# Side-chain replacements in a nanobody against a YybH family protein

The target is a YybH family protein from Flavobacteriaceae, possibly a single domain of it. Its site combines strands bearing aromatic and aliphatic side chains, an adjoining helix, and loops rich in proline and glutamate.

Target sequence: MNFINGNITRIVERYTTDAKLFPNDSEIIEGFYDISKHFTMPENVKIVSHKIFPSEIKVVNENAYAYGTYEGTTLTPEGEKISWKGKYVNVWRKENGEWKVYLEIWNSIPL

Starting nanobody: QVQLVESGGGLVQAGDSLTLSCAASGRISSDYRLGWFRQHPGKEREFVASIRVIGDITYYADSVKGRFTISRDDVKNMVYLQMNSLKPEDTAVYYCAAYEFKHYGPLIHITYYWGQGTQVTVSS

In silico complex, binder last:
């Protein structure tokens, strides 16, 4: 939901203060500022659908891990819809009593 | 690491033609699109036209289709925008752009490289 609306603050607040992201073809991204920049929507681009399909979620004490697939559609500046899908693994941790993402890796599955 | 320099802007009368040029340097892979955006005073940049590096497939905003033509010179790393039948509403700062679509998690990553812009003014 927040990705579709482009609400970066709400998106980044779902990550721990020491979270690390492992994007496709990129260096590890860490820190609130760099994670915020990562989720900033480019000009003339919007996500028009986004679905997550969890396969497993396992809680182990104050930690959890999950994996699954995702898919979505982006509207380009040209007005094209580009569909994408992929797979992810993330690790969750409680921070101030709330479950937040600590580590997250994903990569694309070609269509 | 992509640098873009526009030229060719100016003041013209309605109905005139004008050609914008963009010199591109740096790494431009086959996954890039090269294009033109424009910015009217007080508004966000809007898409005008683009061309894919692979296949030379072109795209146009509805407002310019049939009047503007985008082309490129692969050897010279140049992108051109031929603007015909210019109207006062075409008055804007025109920016050359290079961008690539990459799929990162739930968001497609599009990184824009922008030129500094060139003014086009169309008087009535």
């Amino acid at each position: 939901m927040n990705f579709i609306n482009g609400n970066i603050t709400r998106i980044v607040e779902r990550y721990t203060t020491d979270a690390k992201l492992f994007p496709n073809d990129s260096e590890i991204i860490e820190g609130f500022y760099d994670i915020s920049k990562h989720f900033t929507m480019p000009e003339n681009v919007k996500i028009v659908s986004h679905k997550i399909f969890p396969s497993e979620i396992k809680v182990v004490n104050e930690n959890a891990y999950a994996y699954g697939t995702y898919e979505g559609t982006t509207l380009t500046p040209e007005g094209e819809k580009i569909s994408w899908k992929g797979k992810y693994v993330n690790v969750w941790r409680k921070e101030n009593g709330e479950w937040k993402v600590y580590l997250e890796i994903w990569n694309s599955i070609p269509l | 690491q992509v640098q873009l320099v526009e030229s060719g802007g100016g003041l013209v009368q309605a109905g005139d033609s004008l050609t914008l040029s963009c010199a591109a340097s740096g790494r431009i892979s086959s996954d890039y699109r090269l294009g033109w955006f424009r910015q009217h005073p007080g508004k966000e940049r809007e898409f005008v036209a683009s061309i894919r590096v692979i296949g030379d497939i072109t795209y146009y905003a509805d407002s310019v289709k049939g009047r503007f033509t985008i082309s490129r010179d692969d050897v010279k790393n140049m992108v051109y925008l031929q603007m015909n039948s210019l109207k006062p509403e075409d008055t804007a700062v025109y920016y050359c752009a290079a961008y690539e679509f990459k799929h990162y998690g739930p968001l497609i990553h599009i990184t824009y490289y922008w030129g500094q812009g060139t003014q086009v003014t169309v008087s009535s």

All structures and binding outcomes here are computed from modelled complexes, not measured. Numbering is sequential along each chain, rather than by an antibody scheme. Each variant is built on, and compared with, the reference: the best design so far.

## L107I

Problem: The binder's Leu107, in CDR3, rests against target Phe39. What is the expected binding outcome of L107I?

Solution: Probably improved binding, and this variant becomes the reference. Ile107 trades Phe39 for target Phe3, Ile47 and Trp84, while binder His103 gains target Tyr70 and Ser108. Branching nearer the backbone may fit this hydrophobic cluster better.

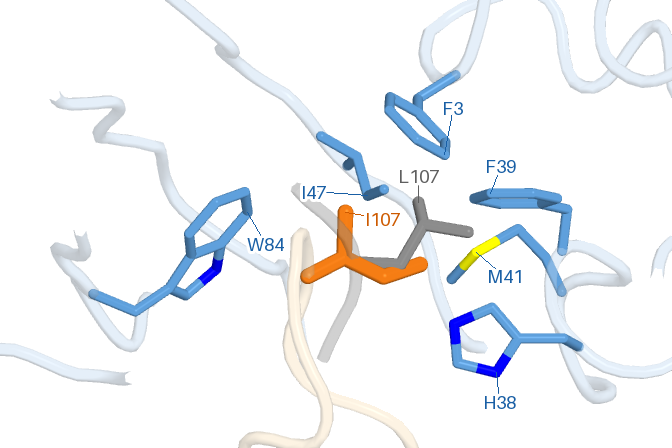
L107I, with the old side chain gray, the new one orange and target residues, including Phe3, Ile47 and Trp84, blue. Throughout, dashed lines are the polar contacts of just the one model drawn; the description keeps to bonds found in a majority of the models.

## I108F

Problem: The binder's CDR3 Ile108 lies against target Ile82 and Trp84. State whether I108F is predicted to be favourable or unfavourable for binding.

Solution: Neither; it looks neutral, so the reference stays. Phenylalanine meets the same two residues, suggesting that this surface accepts a ring without rewarding it.

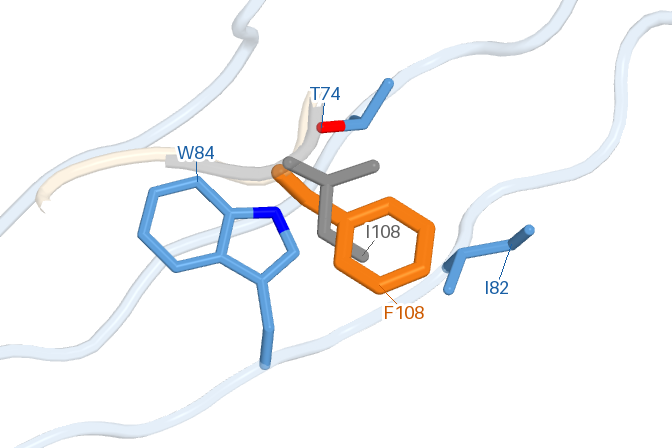
I108F beside target Thr74, Ile82 and Trp84.

## R33V

Problem: The binder's CDR1 Arg33 forms salt bridges with target Glu78 and Glu80. Does R33V make the modelled binder bind better?

Solution: No, predicted binding is far worse, and Arg33 stays. The variant finds no reliable binding position. Short, uncharged valine cannot pair with the glutamates, which probably removes an anchor.

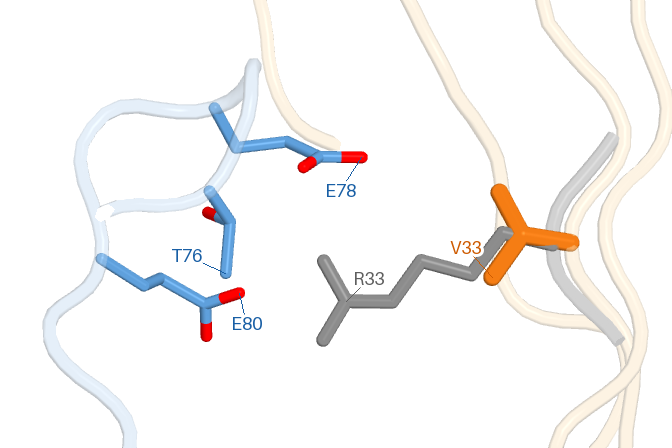
R33V laid onto the reference's pose, near target Glu78 and Glu80.

## Y104S

Problem: The binder's CDR3 Tyr104 touches target Asp25 and makes a backbone-to-backbone hydrogen bond with target Asn24. Is the Y104S variant predicted to strengthen or weaken binding?

Solution: Predicted to strengthen it, so Ser104 is carried forward. The backbone bond survives, the Asp25 contact goes, and binder Ile110 gains target Pro42. The ring seems dispensable, and a small polar residue may settle more easily against this polar loop.

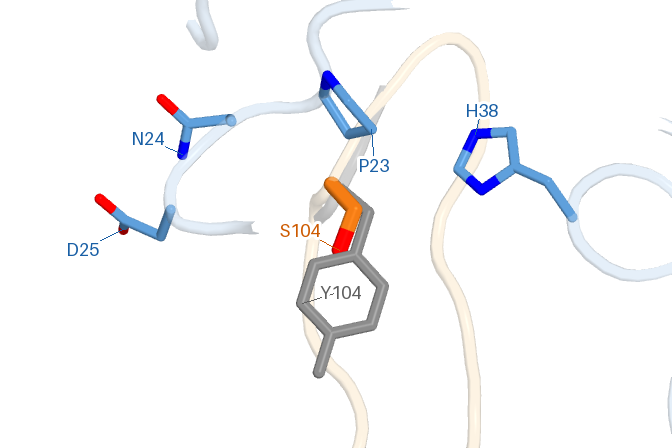
Y104S beside target Pro23, Asn24 and Asp25.

## Y112R

Problem: The binder's CDR3 Tyr112 lies against target Pro42 and Glu43 and hydrogen-bonds to the latter's backbone. Does Y112R give better predicted affinity than the reference has?

Solution: No, much poorer affinity is predicted, and tyrosine stays. Arginine keeps the hydrogen bond but loses the packing and forms no salt bridge. The flat ring probably supplies a fit that a flexible chain cannot.

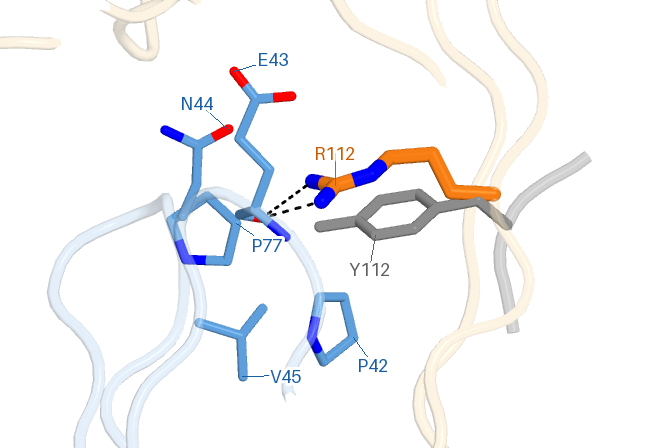
Y112R beside target Pro42, Glu43 and Asn44.

## Y112K

Problem: The same binder tyrosine, which contacts target Pro42 and Glu43, now becomes lysine. What is the expected binding outcome of Y112K?

Solution: Probably greatly diminished binding, leaving the reference unchanged. Lysine only grazes target Glu43 and Asn44. As with arginine, binder His103 loses its hydrogen bonds to target Asn24 and Tyr70. A nearby glutamate seems insufficient reason to exchange a packed ring for positive charge.

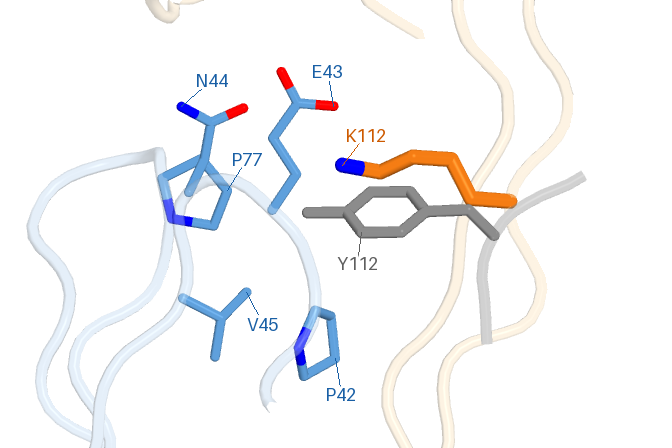
Y112K beside target Pro42, Glu43 and Asn44.

## F101Y and P106N

Problem: In the binder's CDR3, Phe101 touches target Thr76 and Pro77, while Pro106 nestles among target Phe3, Phe39, Tyr70 and Trp106. State whether F101Y with P106N is predicted to be favourable or unfavourable.

Solution: Strongly unfavourable in the model, and neither is kept. Tyr101 adds target Ile82 and a hydrogen bond to target Glu78, but Asn106 touches only target Tyr70 and Trp84. Losing proline's aromatic contacts is a plausible cause, although the replacements cannot be judged separately.

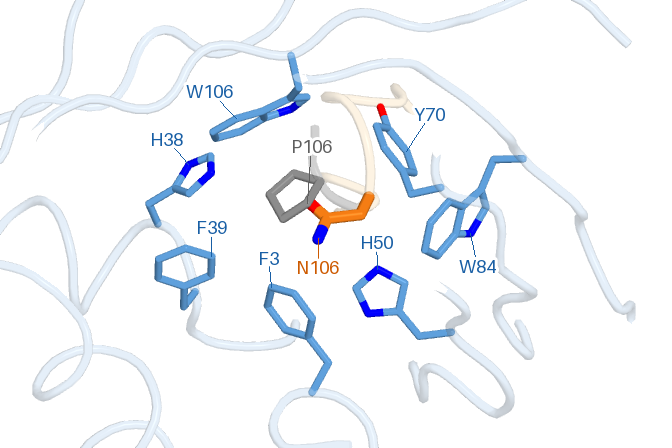
P106N among target Phe3, Phe39, Tyr70, Trp84 and Trp106.

## I108L and I110V

Problem: In the reference's CDR3, Ile108 touches target Trp84, and Ile110 touches target Pro42 and Val45. Do I108L and I110V together make the modelled binder bind better?

Solution: Yes, predicted binding goes up, and both enter the reference. Leu108 spans target Thr74, Ile82 and Trp84, while Val110 retains only Pro42. Binder His103 also gains Trp84. Closer hydrophobic packing along the strands may explain the gain, but neither replacement can be credited alone.

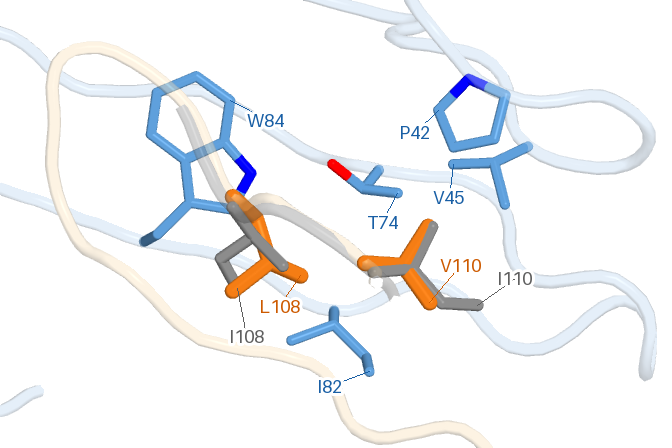
I108L and I110V with target Pro42, Val45, Thr74, Ile82 and Trp84.

## G105A

Problem: The backbone of the binder's CDR3 Gly105 hydrogen-bonds to target His38. Is the G105A variant predicted to strengthen or weaken binding?

Solution: Predicted to weaken it greatly, so glycine stays. Alanine keeps that bond and adds packing and a backbone hydrogen bond with target Trp106, but binder Ser104 loses its bond to target Asn24. The loop may need a backbone shape that glycine adopts most easily.

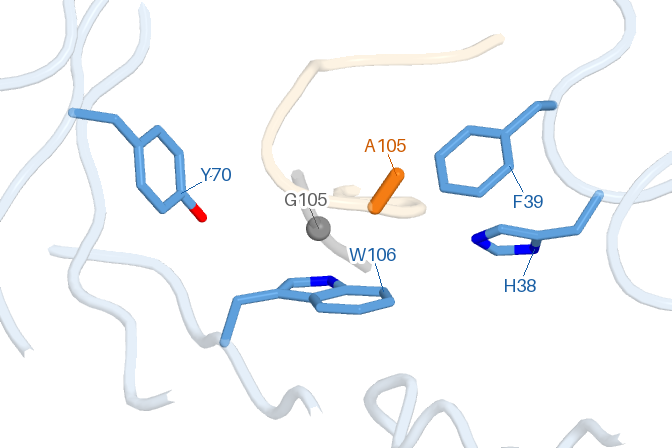
G105A beside target His38, Phe39 and Trp106.

## Y99L and V110A

Problem: In the binder's CDR3, Tyr99 touches and hydrogen-bonds to target Glu78, and Val110 touches target Pro42. Does Y99L with V110A give better predicted affinity than the reference has?

Solution: No, predicted affinity is far poorer, and both are dropped. Leu99 meets target Val45 instead, and Ala110 touches Pro42 and Val45. Binder Arg33 loses its Glu78 salt bridge, and binder Glu44 nears the like-charged target Glu43. Disrupted bonding around Glu78 is a likely cause, though neither replacement is isolated.

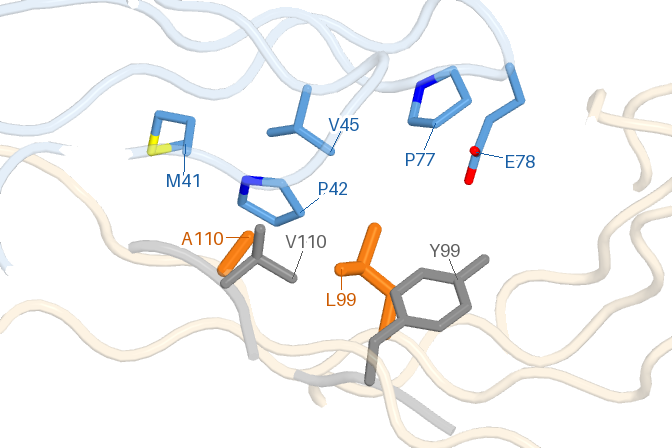
Y99L and V110A near target Pro42, Val45 and Glu78.

## R33L and P106D

Problem: The binder's Arg33 pairs with target Glu78 and Glu80, and its Pro106 contacts target Phe3, Phe39 and Trp106. What is the expected binding outcome of R33L with P106D?

Solution: Probably much diminished binding, so the reference stands. The model cannot place this variant reliably. Leucine cannot form arginine's salt bridges, and aspartate brings charge to an aromatic patch; either or both could be responsible.

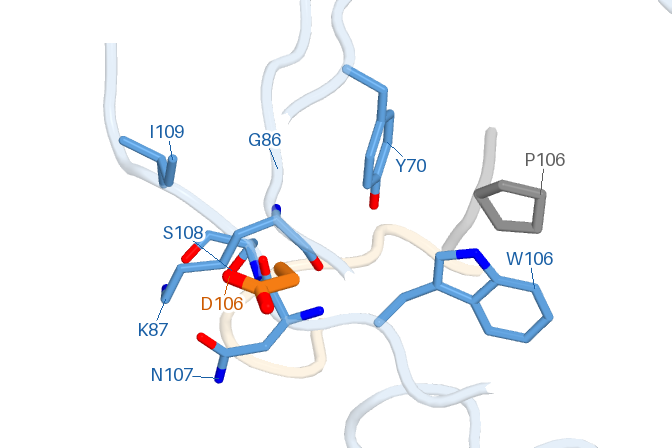
P106D laid onto the reference's pose, with target Tyr70, Trp106 and Ser108.

## I107G

Problem: The binder's CDR3 Ile107 sits against target Phe3, Ile47 and Trp84. State whether I107G is predicted to be favourable or unfavourable for binding.

Solution: Unfavourable in the model, and isoleucine stays. Glycine merely brushes Trp84, and binder His103 loses its hold on target Tyr70. Removing the side chain probably leaves the hydrophobic cluster unfilled and loosens the loop.

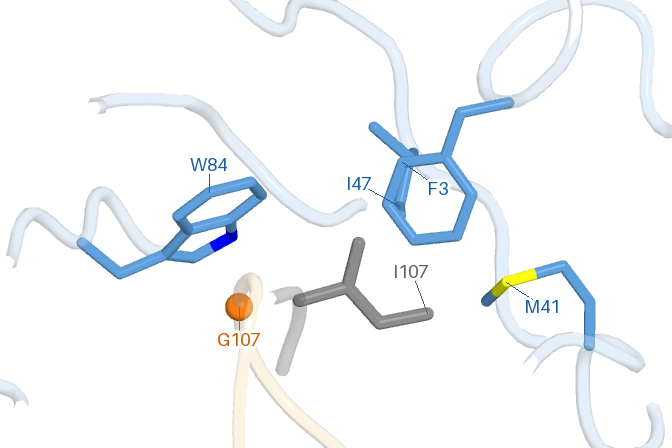
I107G beside target Phe3, Ile47 and Trp84.

## P106M

Problem: The binder's CDR3 Pro106 rests on target Phe3, Phe39 and Trp106. Does P106M make the modelled binder bind better?

Solution: No, it is predicted to bind worse, and proline stays. Methionine reaches target Ile52, Tyr70, Tyr88, Glu104 and Trp106, and its backbone bonds to target His50. However, it leaves both phenylalanines, and binder Ser104 loses target Asn24. The longer reach apparently cannot make up for proline's compact fit and rigidity.

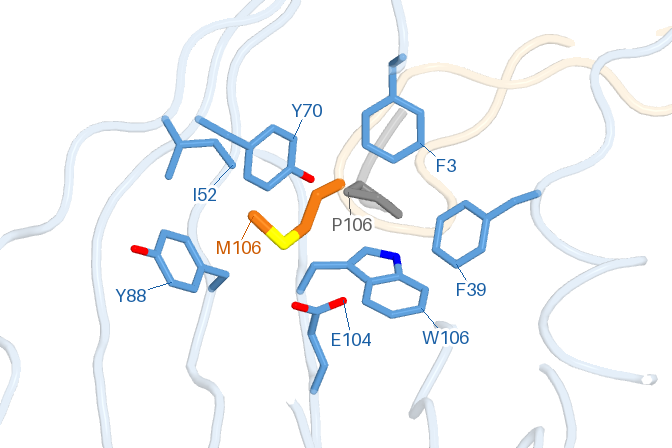
P106M among target Ile52, Tyr70, Tyr88, Glu104 and Trp106.

## G105L

Problem: The binder's CDR3 Gly105 holds target His38 through a backbone hydrogen bond. Is the G105L variant predicted to strengthen or weaken binding?

Solution: Predicted to weaken it, so it is not kept. Leucine lies against target His38 and Phe39, its backbone bond moves to target Trp106, and binder His103 loses packing with target Tyr70 and Lys85. The penalty is smaller than alanine's, so bulk alone is no explanation; added packing may partly offset the loss of glycine's flexibility.

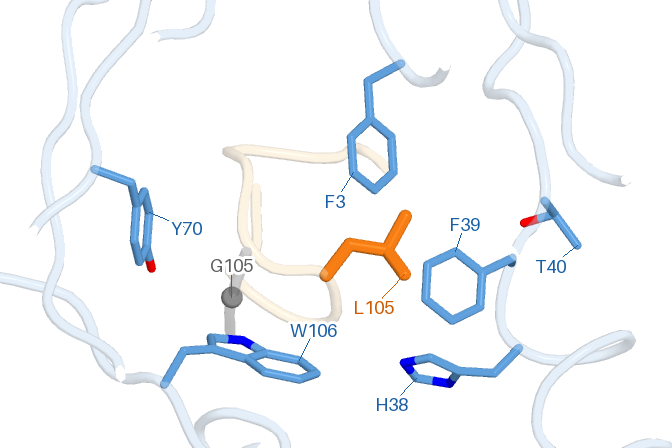
G105L beside target His38, Phe39 and Trp106.

## Y59K

Problem: The binder's CDR2 Tyr59 touches target Glu78. Does Y59K give better predicted affinity than the reference has?

Solution: No, predicted affinity is about equal, and Tyr59 stays. Lysine touches Glu78 without forming a salt bridge. The extra charge may add little because binder Arg33 and Arg52 already pair with the glutamates here.

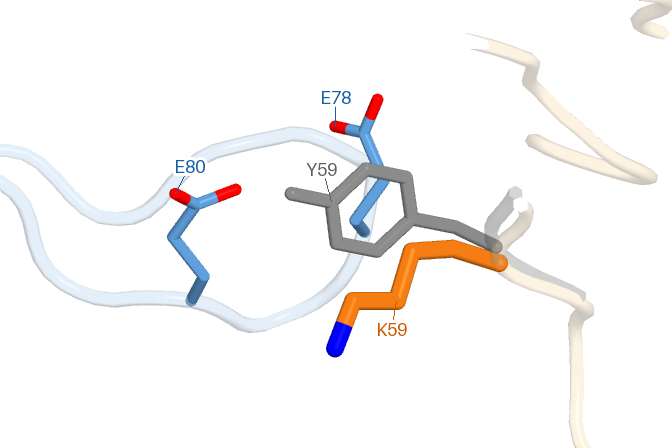
Y59K beside target Glu78 and Glu80.

## P106R

Problem: The binder's Pro106, set against target Phe3, Phe39 and Trp106, now becomes arginine. What is the expected binding outcome of P106R?

Solution: Probably sharply diminished binding, so proline is retained. Arginine forms a salt bridge with target Glu104 and touches target Ile52, Tyr70 and Tyr88, but abandons all three of proline's partners. Binder Ser104 and Gly105 lose their backbone bonds to target Asn24 and His38. One salt bridge probably cannot repay that disruption.

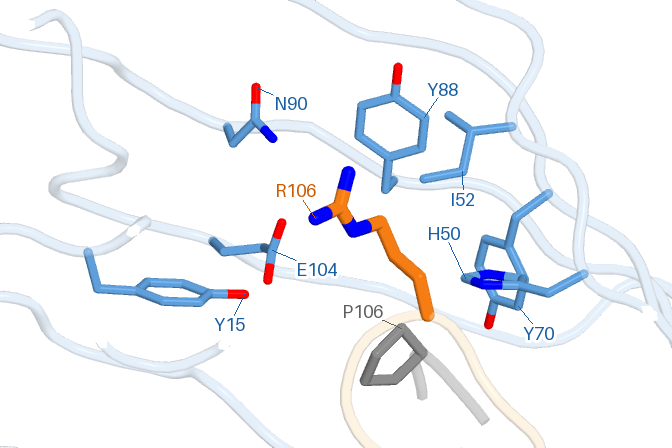
P106R among target Ile52, Tyr70, Tyr88 and Glu104.

## The resulting design

The best design carries Y104S, L107I, I108L and I110V, all in CDR3. It is predicted to bind far better than the starting nanobody, with a confidently modelled interface.

Final sequence: QVQLVESGGGLVQAGDSLTLSCAASGRISSDYRLGWFRQHPGKEREFVASIRVIGDITYYADSVKGRFTISRDDVKNMVYLQMNSLKPEDTAVYYCAAYEFKHSGPILHVTYYWGQGTQVTVSS

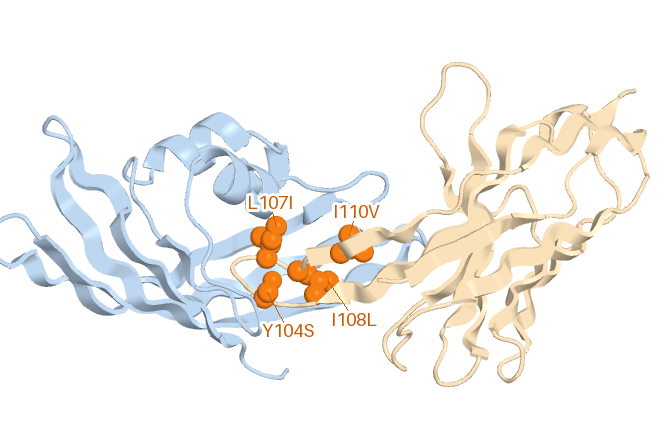
The whole final complex, with the target pale blue, the binder pale orange and side chains that differ from the start as orange spheres.

## What this target wants from a binder

The predictions favor positive and hydrogen-bonding side chains around target Glu78 and Glu80, supplied by binder Arg33, Ser50, Arg52 and Tyr99. Of these, only Arg33 is tested alone, and it appears essential. Binder position 59 accepts tyrosine or lysine.

On the target's hydrophobic surface, they favor a compact CDR3. Binder Ser104 and Gly105 make backbone bonds to target Asn24 and His38, and binder Pro106 meets target Phe3, Phe39 and Trp106. Binder Ile107 fits against target Phe3, Ile47 and Trp84, while the pair Leu108 and Val110 covers target Ile82, Trp84 and Pro42. Binder position 112 does best with tyrosine's ring against Pro42.

The predictions argue against removing the charge at binder position 33, adding a side chain at 105, replacing proline at 106, removing the side chain at 107, or putting lysine or arginine at 112. New contacts seem to help little when they cost the loop its existing fit.